# A nanobody against an insect low molecular weight phosphotyrosine protein phosphatase 1

Target phosphatase, from Endopterygota: MVRKVLMICLGNICRSPIAEVVMVDTLEKANVKDVEVDSAAIGGWHVGNRADPRAISTLQKHGLKCTHIVRQIRKQDFSEFDYIFGMDEDNMSELRRLAPKGSKAELLMLGDFGLEKKNRIIEDPYYERGAEGFETAYQQCVVACAAFMKERLQK

Starting nanobody: QVQLQESGGGLVQSGGSLRLSCAASRNLKLYATVGWYRQAPGNQRELVASIEYDGSTKYVDSVKGRFTISRDIAENTVYLQMNSLNPEDTAVYYCKGALWLDFDLGDYWGKGTQVTVSS

In silico complex, binder last:
């Protein structure tokens, strides 16, 4: 049975594309099969665009390629995906509001996996001048995706 | 909960000023638009001013040059500065928010705040 993982942030150009690519890489390196990963936005203003150039560059520095095209989260995502991840508490609040009653998706904050309490929030780096916040988000995703895979996908 | 709460209404003399506030319970970036509407007795609720996610603004002709809509993202608050008020501005003023994403396609309204302009 194919398990489906959706990574969500506000704009789907910074954090969730990083999380998507890192999750795919984590699964590949562990030879975990039959898991599909996607990402989407709560907001609609970047739909149809690629990820932020800083997100793409950060992933490229780590040997990873991002080709995701931004889309908005849909009502059917809550019935199609097994796991839907927010990056911060605002994301989680919106996911809880949007989720239809009785939908199967488990709503989780990615940083609840493997990260220390003080680092649980994967902060929005969009308004930073440089790429430091993107590298921080990448490192958080590496830890969190590995922990999530071990806890929920490798059984 | 999506909640909007207006404040700042009251009684003011013709020519005076008031500043209305609309406090949002959710991050203002989640709103595609936030607007001020008003309803005088016997009339339909009508748009006064709106601010889009990118900061662009729209005004009904009768308030242009007198009213200014603005926002403070850090405080999750939208403002309506009302100057040069006249008795025709007397109404209940409502804050309305439209989220980028709402599967129920609902508009979110505050409870309203009364503005009364005496001659």
């Amino acid at each position: 049975m194919v398990r489906k993982v959706l990574m969500i942030c506000l704009g789907n150009i910074c954090r969730s594309p990083i999380a998507e690519v890192v999750m795919v890489d984590t699964l590949e390196k562990a030879n975990v099969k039959d898991v599909e990963v996607d990402s989407a936005a709560i907001g609609g203003w970047h739909v149809g665009n690629r990820a932020d150039p800083r997100a793409i560059s950060t992933l490229q520095k780590h040997g990873l390629k991002c080709t995701h095209i931004v889309r908005q989260i849909r009502k059917q995502d809550f019935s199609e995906f097994d796991y839907i991840f927010g990056m911060d508490e605002d994301n989680m609040s919106e996911l809880r509001r949007l989720a239809p009653k009785g939908s199967k998706a488990e709503l989780l904050m990615l940083g609840d996996f493997g990260l220390e309490k003080k680092n649980r929030i994967i902060e929005d780096p969009y308004y930073e001048r440089g790429a430091e916040g993107f590298e921080t988000a990448y490192q958080q995703c590496v830890v969190a995706c590995a922990a999530f895979m071990k806890e929920r996908l490798q059984k | 909960q999506v909640q909007l709460q207006e404040s700042g209404g009251g009684l003011v003399q013709s020519g005076g000023s008031l500043r209305l506030s609309c406090a949002a319970s959710r991050n203002l970036k989640l709103y595609a638009t936030v607007g001020w509407y008003r309803q005088a007795p016997g009339n339909q609720r009508e748009l006064v001013a709106s601010i889009e996610y990118d900061g662009s603004t729209k005004y009904v002709d009768s308030v242009k040059g007198r009213f200014t809509i603005s926002r403070d993202i850090a405080e999750n608050t939208v403002y309506l500065q009302m100057n040069s008020l006249n008795p025709e501005d007397t109404a209940v003023y409502y804050c309305k928010g439209a989220l980028w994403l709402d599967f129920d396609l609902g508009d979110y309204w505050g409870k309203g705040t009364q503005v009364t302009v005496s001659s």

The site combines target loop residues (Leu10, Ile42, Gly43, Gly44, Trp45, Gln72, Ile73, Arg74, Asp88) with helical ones (Lys75, Phe78, Asp90, Asn91, Glu94, Arg97, Leu98). Numbering runs sequentially along each chain and follows no antibody scheme.

All structures and effects on binding described here are computed, not measured. Each trial changes the baseline, the best design so far, and is compared with it. The starting nanobody has no reliably predicted pose.

## CDR1 and the neighboring binding loops

Trial 1 combines L30K in CDR1, Y53V in CDR2 and W100L in CDR3, and is computed to be neutral. Neither version can be placed on the target with confidence, so there are no contacts to interpret, and the baseline stays.

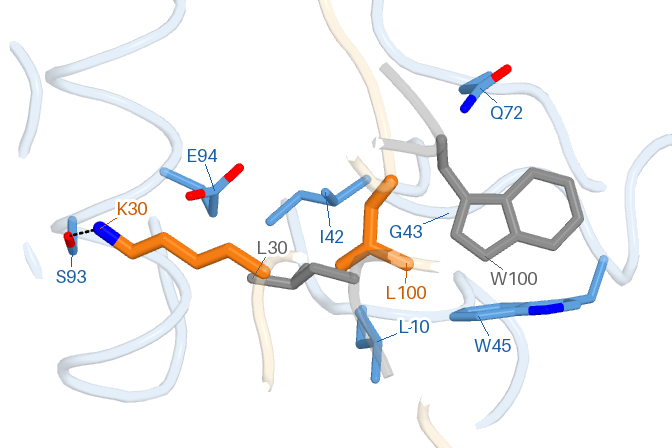
W100L and L30K near target Ile42, Trp45 and Glu94, with old side chains in gray, new ones in orange and target residues in blue. Throughout, dashed lines are the polar contacts of just the one model drawn; the description keeps to bonds found in a majority of the models.

In trial 2, L30Y, Y31F and L99A are together computed to be favorable. A pose emerges in which binder Tyr30 lies against target Leu10, Ile42 and Asp90 and hydrogen bonds to Asn91. Tyrosine plausibly suits this mixed patch by offering a ring to the nonpolar residues and a hydroxyl to the polar ones. Binder Phe31 makes no lasting contact, and Ala99 only grazes target Glu94 and Arg97. All three changes enter the baseline.

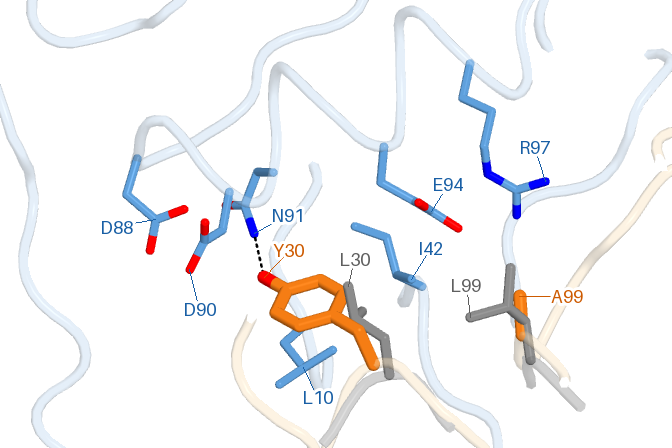
L30Y and L99A with target Leu10, Ile42, Asn91, Glu94 and Arg97.

Trial 3 pairs Y30L with L101A and is computed to be strongly unfavorable. In the baseline, binder Leu101 rests on target Gln72 and Leu98, and its backbone hydrogen bonds to Arg97. Shrinking both side chains probably removes packing in two places, and the pose becomes uncertain.

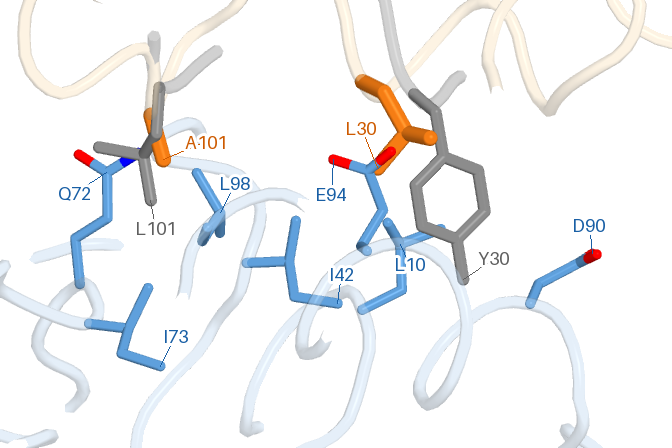
Y30L and L101A with target Leu10, Ile42, Gln72 and Leu98.

## CDR3 and the surface around target Leu98

F103S, alone in trial 4, is computed to make little difference. Binder Phe103 covers target Arg74, Lys75, Phe78 and Leu98, whereas serine contacts Arg97 and Leu98. Binder Trp100 picks up target Ile42 and Gln72, while Leu101 exchanges its Gln72 contact and Arg97 hydrogen bond for packing on Ile73. This rearrangement may offset the missing ring. The baseline keeps Phe103.

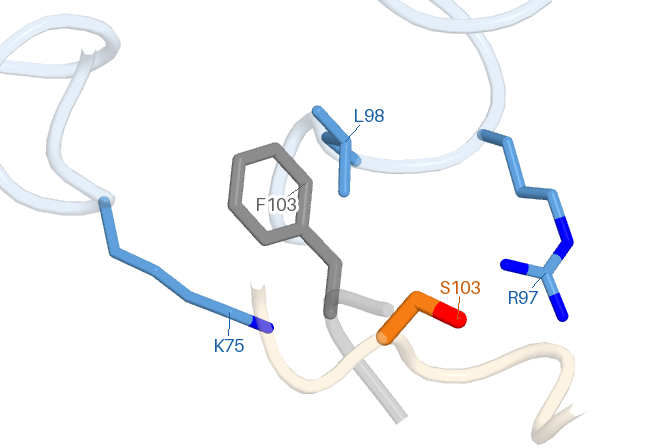
F103S with target Lys75, Arg97 and Leu98, the old binder superimposed on the new pose.

For trial 5, the combination of Y30K, L101S and D102A is computed to be very unfavorable. No dependable pose remains. Binder Asp102 only brushes target Arg97 in the baseline, so the likelier cause is replacing the well-packed Tyr30 and Leu101 with a flexible, charged lysine and a small, polar serine.

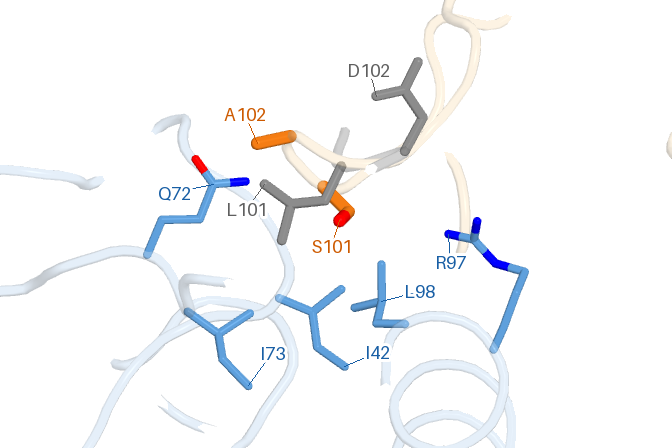
L101S and D102A with target Gln72, Ile73, Arg97 and Leu98.

Trial 6 makes Y53F, L105S and G106A, with a computed effect close to neutral. Binder Phe53 meets target Trp45 as tyrosine does, suggesting that the hydroxyl is dispensable here. Ser105 gives up most of leucine's contact with target Arg97, and position 106 has no persistent contact in either form. A new salt bridge from binder Asp104 to target Lys75 brings no net gain, and the baseline is unchanged.

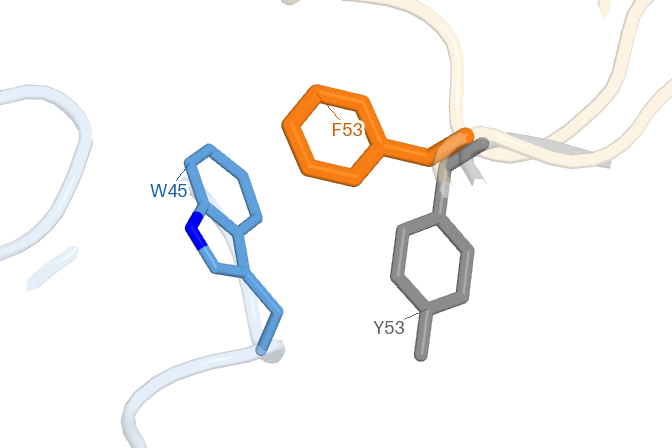
Y53F beside target Trp45.

## Binder position 30 and the patch around target Asn91

Y30L, L101E and G106E, in trial 7, are computed to be highly unfavorable. The binder no longer settles into a credible pose. Besides removing the Tyr30 ring, these changes put a charge where Leu101 meets nonpolar target Leu98, which may be costly. Binder Gly106 has no steady contact to lose.

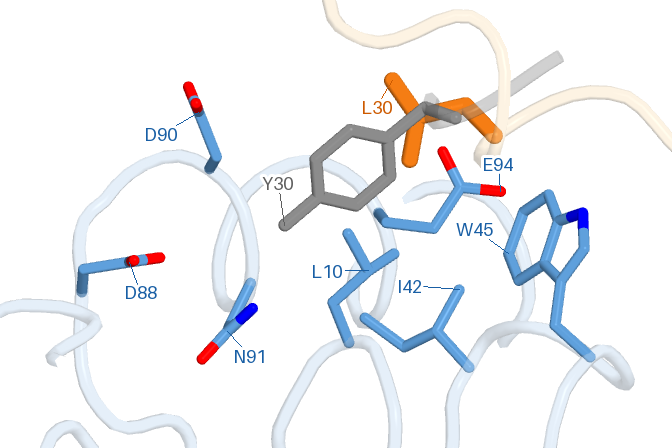
Y30L with target Leu10, Ile42, Asp90 and Asn91.

Trial 8 tests Y30L by itself, and it is computed to be unfavorable. A pose survives, but leucine contacts only target Glu94, giving up tyrosine's packing on Leu10, Ile42 and Asp90 and its hydrogen bond to Asn91. This isolates a contribution from binder Tyr30. Leucine is shorter and has no polar group, so hydrophobicity alone appears insufficient here.

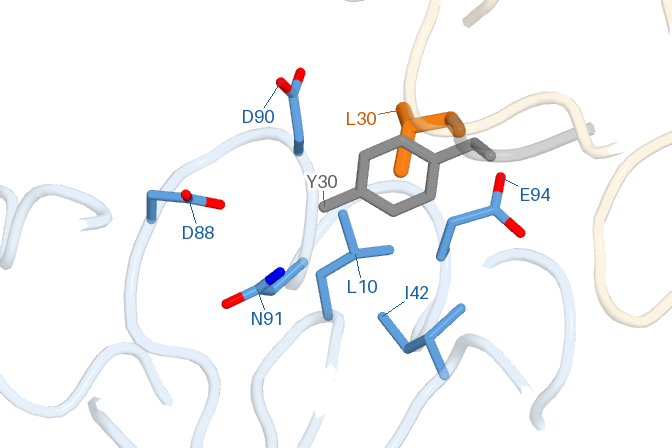
Y30L with target Leu10, Ile42, Asn91 and Glu94.

Trial 9 brings together Y30F, D102Y and F103I, and the computed result is sharply unfavorable. The pose is again uncertain. Phenylalanine at binder position 30 keeps the ring but lacks the hydroxyl available to target Asn91. The set also adds bulk near target Arg97 and removes the ring lying on Phe78, so no single cause can be assigned.

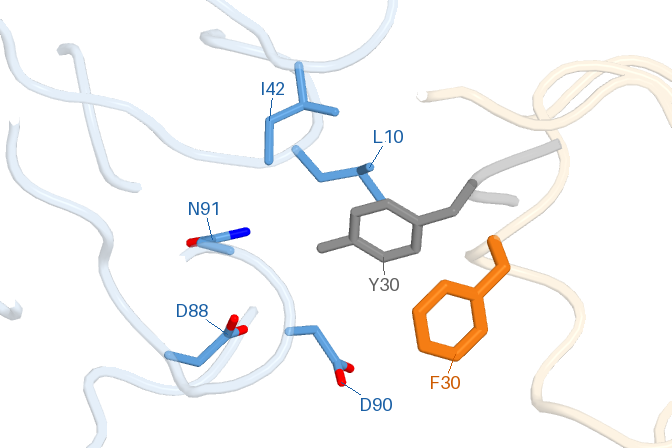
Y30F with target Leu10, Ile42, Asp90 and Asn91.

## The target's Trp45 loop and the flanking contacts

In trial 10, Y53K, L101H and L105N are computed to be unfavorable. Binder Tyr53 on target Trp45, Leu101 on Gln72 and Leu98, and Leu105 on Arg97 all give way to more polar residues. Lost nonpolar packing is a reasonable explanation, though the variant has no trustworthy pose to confirm it.

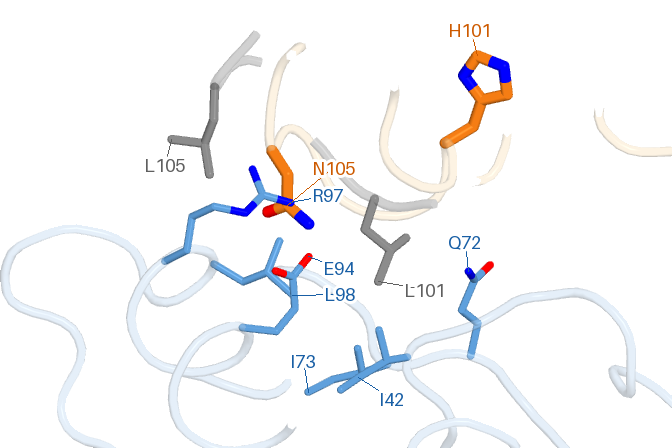
L101H and L105N with target Gln72, Arg97 and Leu98, the variant superimposed on the earlier design's pose.

Trial 11 introduces A99P and W100T, a pair computed to be favorable. Binder Pro99 packs against target Arg97, which alanine only skims, and may also stiffen CDR3. Thr100 retains contact with target Trp45 but drops tryptophan's contacts with Gly43 and Gly44. The contacts alone do not show which change helps, and both join the baseline.

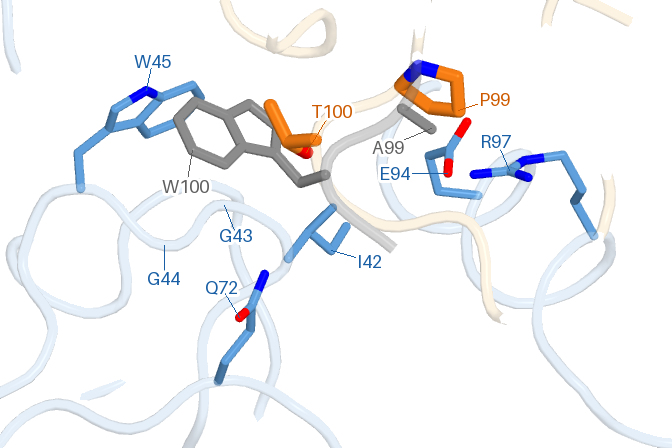
W100T and A99P with target Gly43, Gly44, Trp45 and Arg97.

With Y30L, T100W and L101V, trial 12 is computed to be unfavorable. Of the target residues that binder Tyr30 now reaches, leucine keeps only Glu94, echoing trial 8. Trp100 again spans target Gly43 to Trp45. Val101 preserves leucine's contacts and adds target Ile73, so it looks the least disruptive change. Binder Arg26 also shifts from target Ser93 and Glu94 to Asp90.

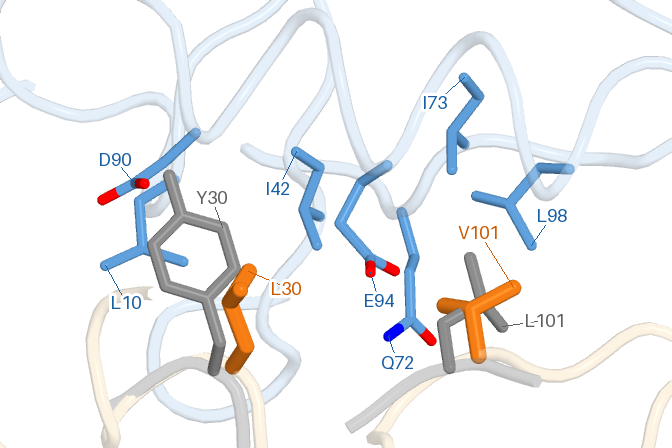
L101V and Y30L with target Ile42, Gln72, Ile73, Glu94 and Leu98.

## CDR1 aromatics and the base of CDR3

Trial 13 couples Y30F with F103S and is computed to be strongly unfavorable. No reliable pose is found. Because F103S is tolerated in trial 4, suspicion falls on losing the binder Tyr30 hydroxyl and the hydrogen bond to target Asn91. The baseline has changed since then, however, and the two losses may compound.

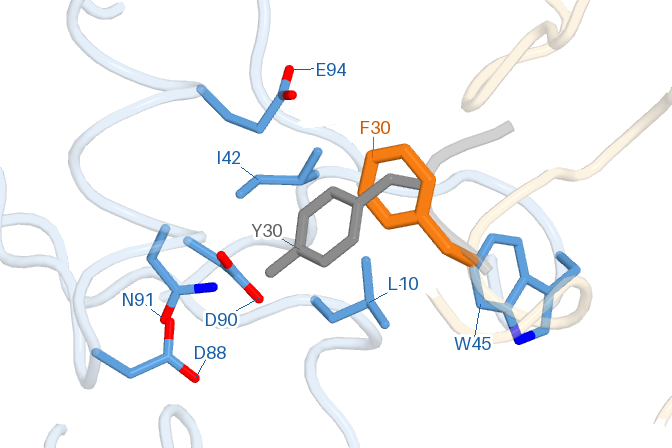
Y30F with target Leu10, Ile42, Asp90 and Asn91.

F31Y, the sole change in trial 14, is computed to be strongly favorable. The restored tyrosine makes only glancing contact with target Trp45, where phenylalanine has no steady contact, which hardly explains the gain. Elsewhere, binder Asn27 gains a hydrogen bond to target Asp90, and Thr100 hydrogen bonds to the Ile42 backbone and packs on Gly43. Binder Arg26 loses its bond to target Ser93, and Pro99 and Leu101 lose their interactions with Arg97. Tyr31 may therefore act indirectly, by reseating the loops. It enters the baseline.

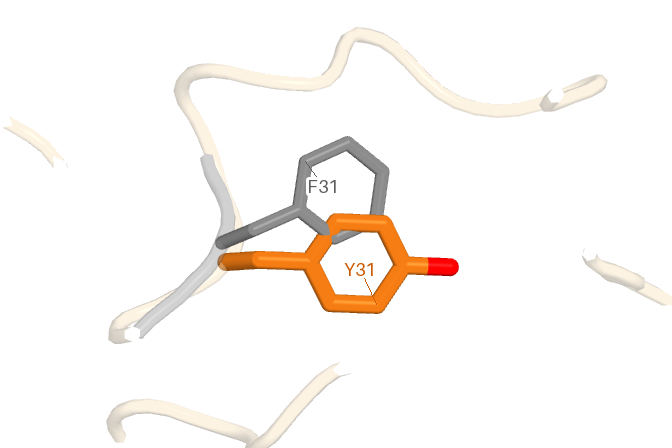
F31Y, with no target residue near enough to be drawn.

In trial 15, T100W on its own is computed to be very unfavorable. Binder Thr100 hydrogen bonds to the target Ile42 backbone, uses its own backbone to bond to Gln72, and packs on Gly43 and Trp45. Tryptophan covers Gly43 to Trp45 but makes neither bond. Binder Asn27 also loses its bond to target Asp90, and Leu101 leaves Ile73. Renewed contacts with target Arg97 and a bond from binder Lys29 to target Tyr127 do not compensate. A small hydroxyl-bearing residue seems to fit this loop better than a large ring.

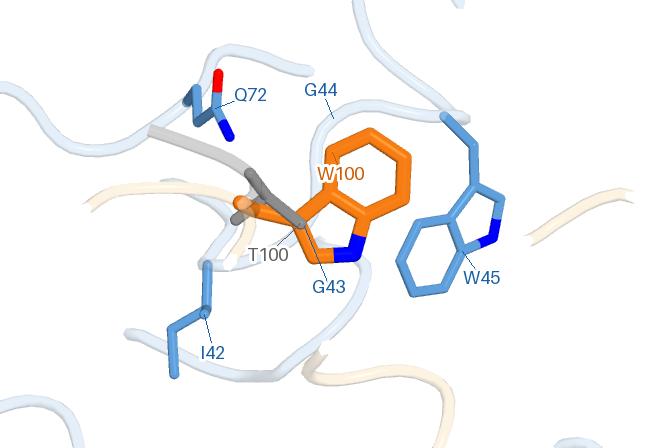
T100W with target Ile42, Gly43, Gly44, Trp45 and Gln72.

Trial 16 combines T100W with L101Y and is computed to be heavily unfavorable. The pose becomes uncertain. Tyrosine may crowd the space that binder Leu101 fills among target Gln72, Ile73 and Leu98, but T100W alone is already costly, so that remains conjecture.

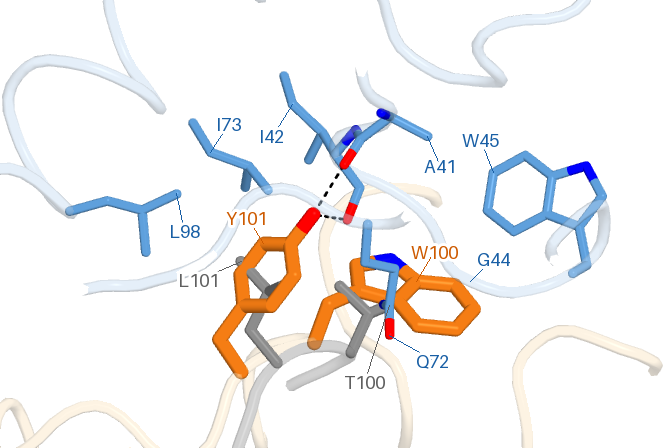
L101Y and T100W with target Ile42, Trp45, Gln72, Ile73 and Leu98.

## The complete interface

The best design comes from trial 14 and differs from the start by L30Y, L99P and W100T. It is computed to be far more favorable than the start, and its interface is predicted with moderate confidence.

Final nanobody: QVQLQESGGGLVQSGGSLRLSCAASRNLKYYATVGWYRQAPGNQRELVASIEYDGSTKYVDSVKGRFTISRDIAENTVYLQMNSLNPEDTAVYYCKGAPTLDFDLGDYWGKGTQVTVSS

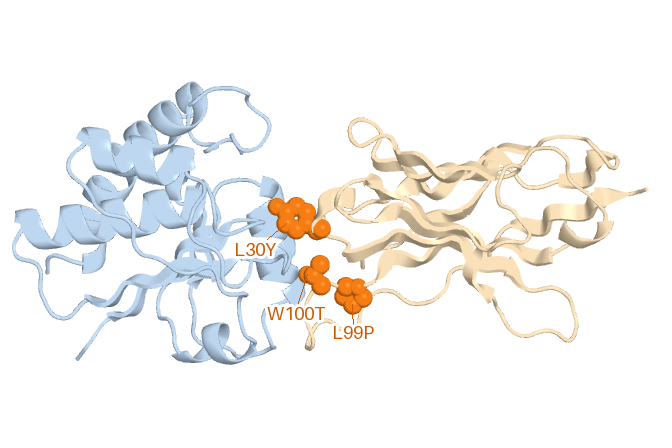
The final complex, with the target in pale blue, the binder in pale orange and side chains that differ from the start as orange spheres.

The predictions favor tyrosine at binder position 30, packed on target Leu10 and Ile42 and hydrogen bonded to Asn91, and threonine at 100, bonded to the Ile42 backbone. Tyrosine also beats phenylalanine at 31 despite little direct contact. These preferences each have support from a single change, whereas Pro99 is introduced only alongside Thr100.

Binder position 101 appears to need a medium aliphatic side chain against target Gln72, Ile73 and Leu98, though it is never changed alone. An aromatic ring at 53 suits target Trp45. Phe103 covers the surface around target Phe78, yet serine is tolerated there in an earlier baseline. Modelled polar contacts complete the interface: binder Arg26 and Asp104 form salt bridges with target Glu94 and Arg97, respectively, and Asn27 bonds to Asp90. Arg26 also sits near the like charge of target Arg97, a possible strain.

The predictions argue against leucine at binder position 30, phenylalanine at 31 and tryptophan at 100. More tentatively, they disfavor any other loss of Tyr30 and tiny, polar, charged or aromatic residues at 101.